# Side-chain changes in a minibinder against YabA

The target was the replication initiation control protein YabA from Streptococcus gordonii.

Target sequence: MDKREIFDALDDFSQNLMLTLAEVEAIKKNLKSVIEENTVLRLENDKLRERLGEVEKTGPSKGGGQGRENLERIYLDGFHICTDFYGQRRDNDEEECAFCNELLFRE

Starting binder: SLAAFRERLKRQFRKIIEAAAEWAKEHLDPKLVERGRRAMLKAAEKDTTAAVVGAKALRAMLEAADSGGDTKEFEKALEELEKRVN

All structures and all changes in binding were predicted by computer, and none was measured in the lab.

## 1. Q12F

Gln12, in helix 1 of the binder, hydrogen-bonded to target Asp12 and lay against target Phe13. Q12F ranked lower than the starting design, which remained the reference. The variant could not be placed reliably on the target, so a poor fit of the large ring is only a guess.

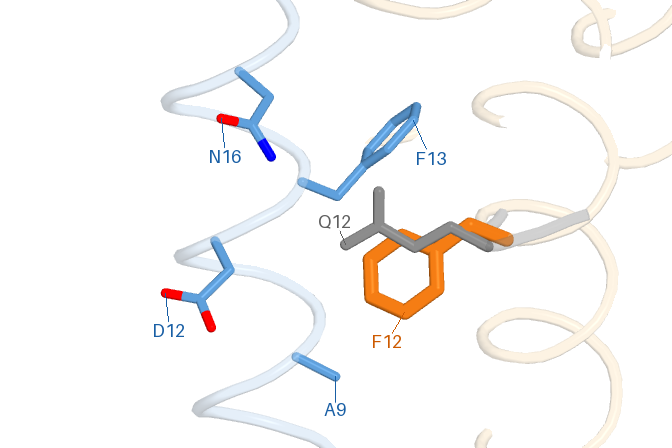
Q12F near target Asp12 and Phe13, with the old side chain gray, the new one orange and target residues blue. Only one of the repeated predictions is pictured each time, with dashes for its possible hydrogen bonds; the text follows the consensus of the predictions, so the two can differ.

## 2. Q12V

Q12V replaced the same glutamine, the partner of target Asp12 and Phe13, with a small nonpolar residue. The change was predicted to be harmless but was not kept. Val12 only grazed target Phe13, and binder Arg59 lost its packing against target Leu10. Since valine's side chain cannot hydrogen-bond, the bond to Asp12 was probably dispensable.

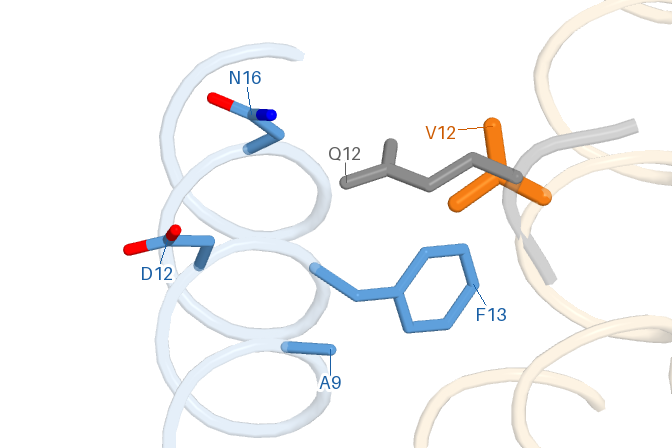
Q12V with target Ala9, Asp12, Phe13 and Asn16.

## 3. L62Y

L62Y altered a leucine in binder helix 3 that rested on target Ile6 and Phe7. The calculation disfavored it, and Leu62 stayed. No dependable model of the complex emerged, but tyrosine may be too large or too polar for this hydrophobic patch.

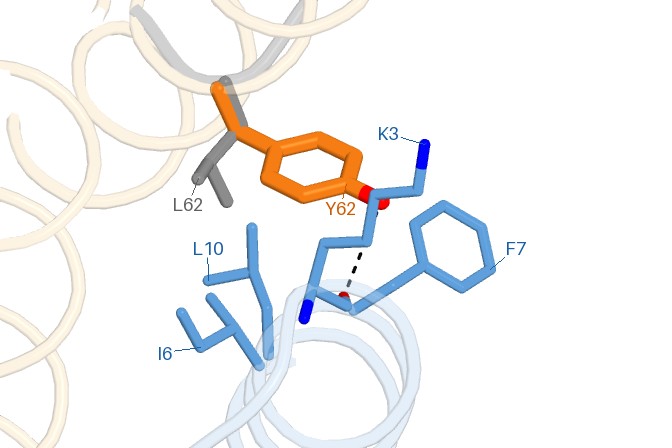
L62Y beside target Lys3, Ile6, Phe7 and Leu10.

## 4. T48L

Binder Thr48, in helix 3, contacted target Leu17 and Leu21. With T48L, computed binding went up, and the variant became the reference. Leu48 touched the same residues, so the contacts alone did not explain the gain. Leucine lacks threonine's branch at the beta carbon and may sit more comfortably in this helix.

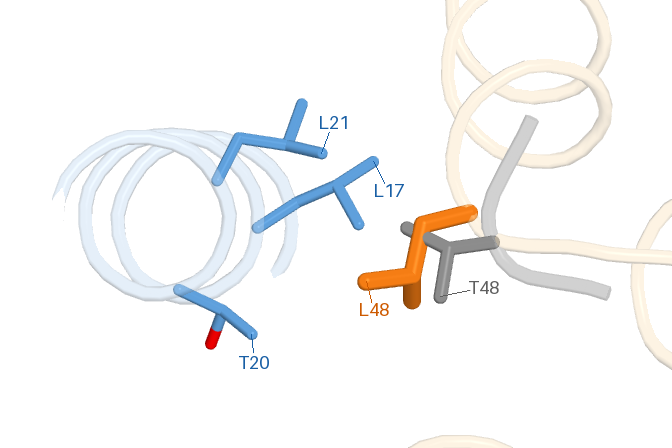
T48L with target Leu17, Thr20 and Leu21.

## 5. D66E

D66E lengthened binder Asp66, a helix 3 residue that lay against target Lys3 and formed a salt bridge with it. The ranking hardly moved, and the reference was retained. Glu66 preserved the bridge and reached target Phe7, while binder Ala19 lost contact with target Ile6. Either acid appeared able to serve the lysine.

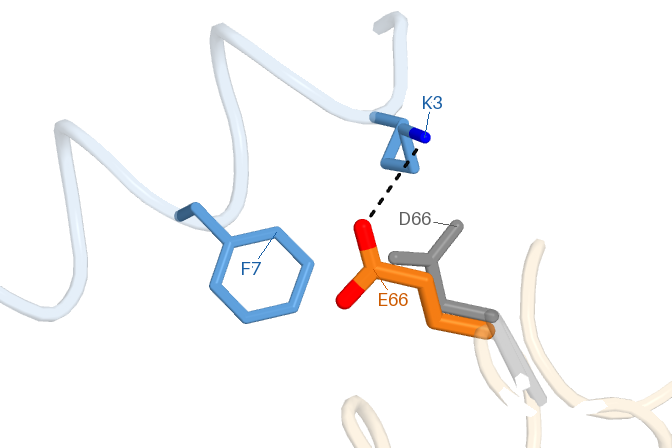
D66E near target Lys3 and Phe7.

## 6. R59K

Arg59, in binder helix 3, packed against target Leu10 and made a salt bridge with target Asp11. R59K produced a large predicted loss and was dropped. The bound arrangement was too uncertain to give contacts. Positive charge alone seemed insufficient, perhaps because lysine lacks the reach and hydrogen-bonding geometry of arginine's guanidinium group.

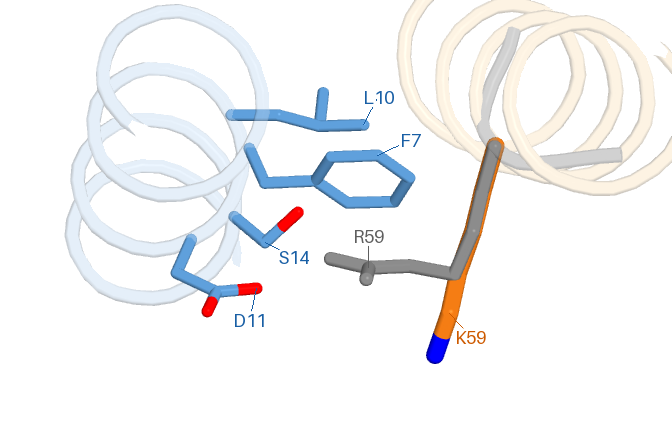
R59K with target Phe7, Leu10, Asp11 and Ser14.

## 7. F13Y

F13Y added a hydroxyl to the binder's Phe13, in helix 1, which leaned on the target's own Phe13. The variant ranked far lower and was set aside. It gave no trustworthy placement, though burying a polar group in a nonpolar environment could account for the penalty.

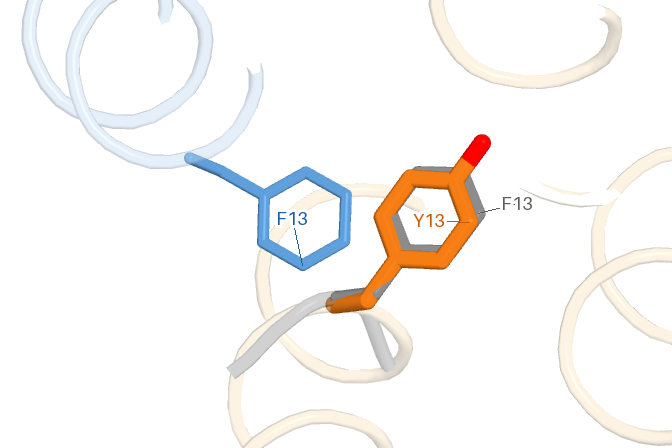
The binder's F13Y change beside target Phe13.

## 8. Q12L

In the reference carrying Leu48, binder Gln12 touched target Phe13 without the hydrogen bond to Asp12. Q12L was predicted to be harmful, so glutamine stayed. Leu12 still met Phe13, but binder Ala51 and Arg59 lost their packing against target Leu17 and Leu10, respectively. Together with rounds 1 and 2, this suggested that nonpolar residues larger than valine disturb the fit here.

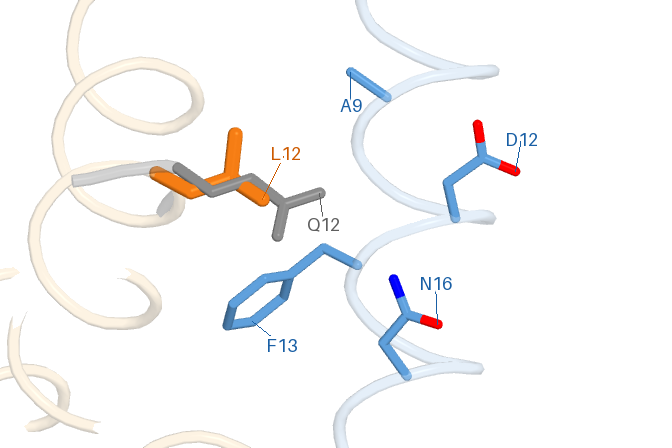
Q12L near target Ala9, Asp12, Phe13 and Asn16.

## 9. L58F

L58F put an aromatic ring in place of binder Leu58, a helix 3 contact of target Leu10. Computed binding went down, and the change was discarded. Its contacts could not be assigned with confidence; the rigid ring may have crowded the site.

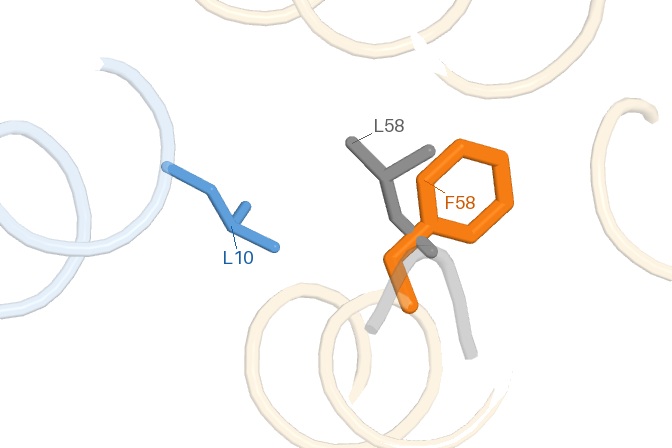
L58F beside target Leu10.

## 10. L58M

L58M exchanged the same leucine, next to target Leu10, for an unbranched side chain. The calculation was indifferent, and Leu58 was retained. Met58 also packed against Leu10, consistent with a site that accepts a flexible residue of similar size more readily than a ring.

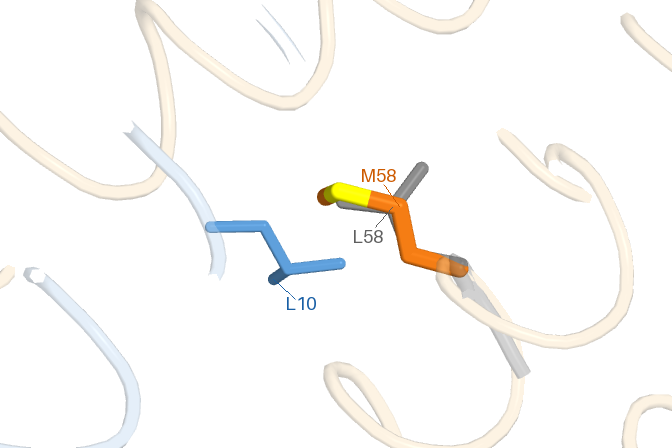
L58M beside target Leu10.

## 11. A51M

Binder Ala51, in helix 3, touched target Leu17. A51M was favored by the calculation and joined T48L in the reference. Met51 spanned target Phe13 and Leu17, probably filling space that alanine had left empty. In helix 1, binder Leu2 gained contact with target Val24, and binder Leu9 with target Asn16 and Leu17, while binder Phe5 eased away from target Thr20.

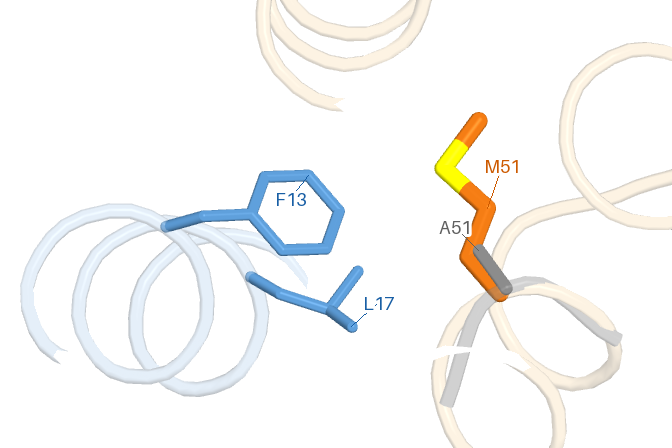
A51M with target Phe13 and Leu17.

## 12. R59N

R59N substituted a short, neutral amide for the binder arginine that engaged target Leu10 and Asp11. The result was a predicted loss, and Arg59 stayed. Asn59 still touched Leu10 but made no salt bridge, again pointing to the arginine–aspartate pair as the likely reason. Binder Phe5 regained target Thr20, whereas binder Leu2 lost target Val24 and binder Gln12 lost a hydrogen bond to target Asn16.

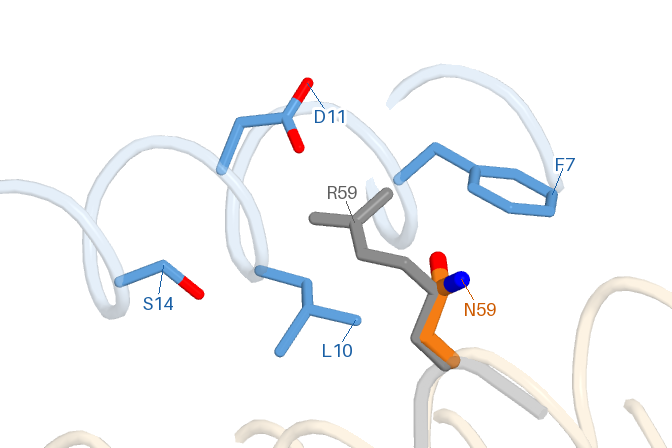
R59N with target Phe7, Leu10, Asp11 and Ser14.

## 13. L48I

Binder Leu48 lay against target Leu17 and Leu21, and L48I replaced it with its isomer. The variant ranked lower and was not adopted. Ile48 touched target Thr20 and Leu21 but not Leu17, which also lost binder Leu9 and Val52. Binder Leu2 left target Val24, and binder Phe5 settled on Thr20. Isoleucine is beta-branched like the original threonine, so shape may matter more here than hydrophobicity.

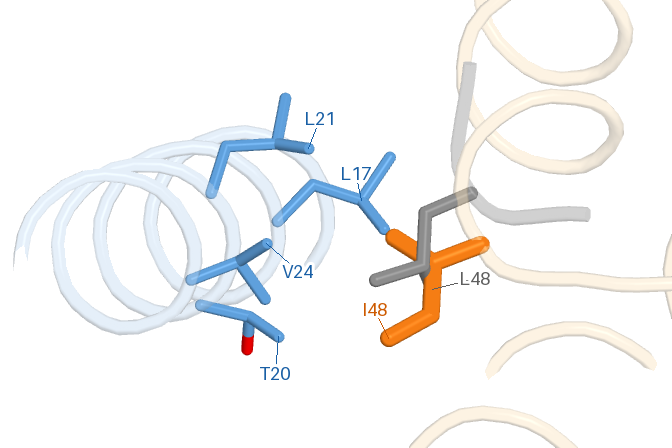
L48I among target Leu17, Thr20, Leu21 and Val24.

## 14. F5K

Phe5, in binder helix 1, made only glancing contact with target Thr20 and Glu23. F5K gave a predicted gain and was carried into the reference. Lys5 formed a salt bridge with Glu23, although binder Gln12 lost its hydrogen bond to target Asn16. A complementary charge probably suited this polar spot better than a loosely engaged ring.

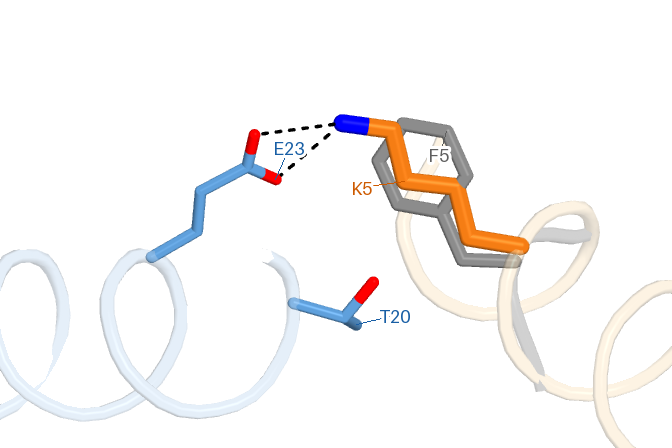
F5K near target Thr20 and Glu23.

## 15. L48S

L48S placed a small polar residue where binder Leu48 met target Leu17 and Leu21. Computed binding stayed about level, and leucine was kept. Ser48 contacted only Leu21, while binder Ala55 gained contact with target Phe13. This tolerance suggested that the gain in round 4 owed more to removing beta-branching than to adding nonpolar bulk.

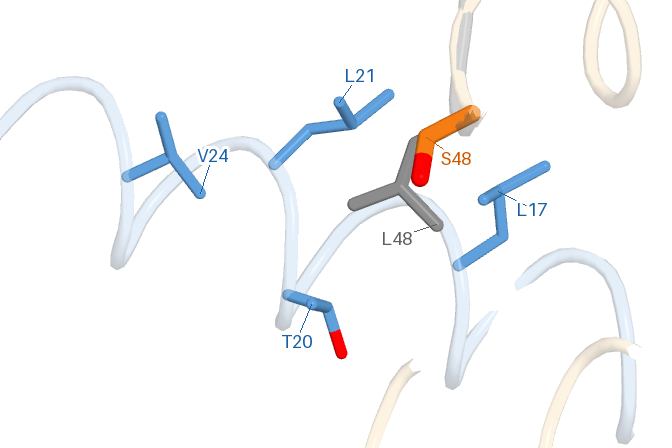
L48S among target Leu17, Thr20, Leu21 and Val24.

## 16. T49M

Binder Thr49, in helix 3, scarcely reached target Leu21. T49M was predicted to be neither helpful nor harmful and was left out. Met49 did pack against Leu21, but extra contact at this apparently peripheral site seemed to add little.

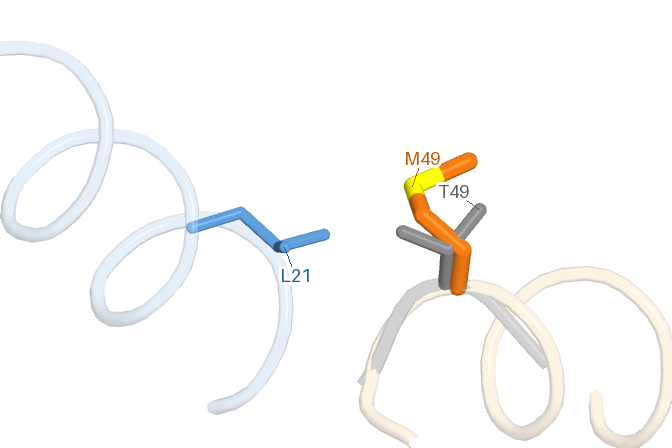
T49M beside target Leu21.

## 17. V52Y

V52Y enlarged binder Val52, a helix 3 residue resting on target Leu17. The variant ranked alongside the reference and did not replace it. Tyr52 kept Leu17 and added target Met18, and binder Ala55 met target Phe13. There seemed to be room for the ring, but the contacts did not explain the lack of benefit.

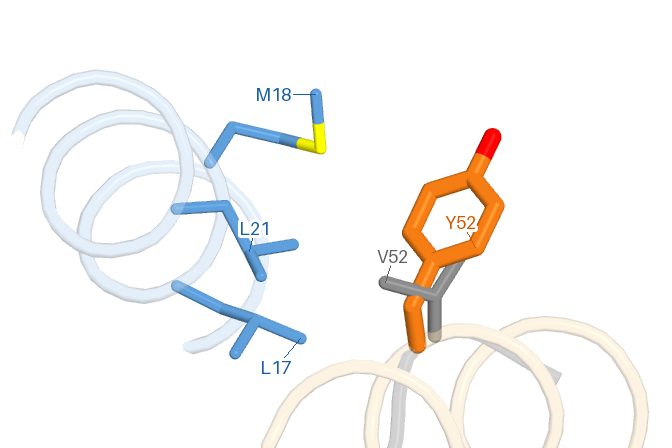
V52Y with target Leu17, Met18 and Leu21.

## 18. E63V

E63V removed the charge of binder Glu63, in helix 3, which brushed target Phe7. Computed binding was essentially unchanged, and the reference stood. Val63 made equally marginal contact, so this position probably contributes little to the interface.

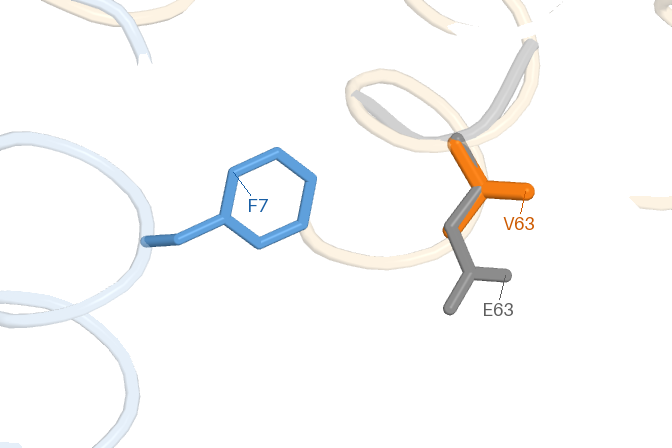
E63V near target Phe7.

## The final design and what the predictions favor

The best design was the reference from round 14, carrying F5K/T48L/A51M. It ranked far higher than the start, and its interface was predicted with moderate confidence.

Final binder: SLAAKRERLKRQFRKIIEAAAEWAKEHLDPKLVERGRRAMLKAAEKDLTAMVVGAKALRAMLEAADSGGDTKEFEKALEELEKRVN

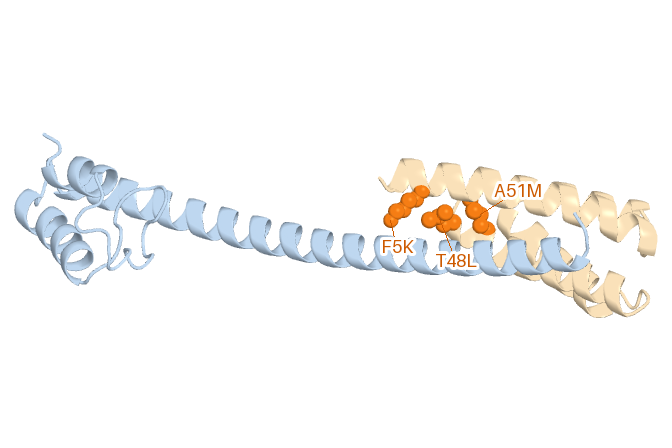
The final complex, with the target pale blue, the binder pale orange and the F5K/T48L/A51M side chains as orange spheres.

The predictions favor a binder whose helices 1 and 3 cover the target's helical, hydrophobic stripe of Ile6, Phe7, Leu10, Phe13, Leu17 and Leu21. Its core calls for phenylalanine at binder position 13, methionine at 51, leucine or methionine at 58, and leucine at 62. Position 48 appears to prefer a residue without beta-branching, such as leucine or serine. Binder Leu2, Leu9, Ile16, Ala19 and Trp23 also pack against the target in the model, but were not varied.

Around this core, the predictions favor matched charges: binder Lys5 with target Glu23, binder Arg59 with target Asp11, and either acid at binder position 66 with target Lys3. The changes at binder positions 49, 52 and 63 made little computed difference. The calculations argue against leucine or phenylalanine at 12, tyrosine at 13 or 62, phenylalanine at 58, threonine or isoleucine at 48, and lysine or asparagine at 59. The largest predicted losses came from the seemingly conservative F13Y and R59K, making binder Phe13 and Arg59 the residues most worth preserving.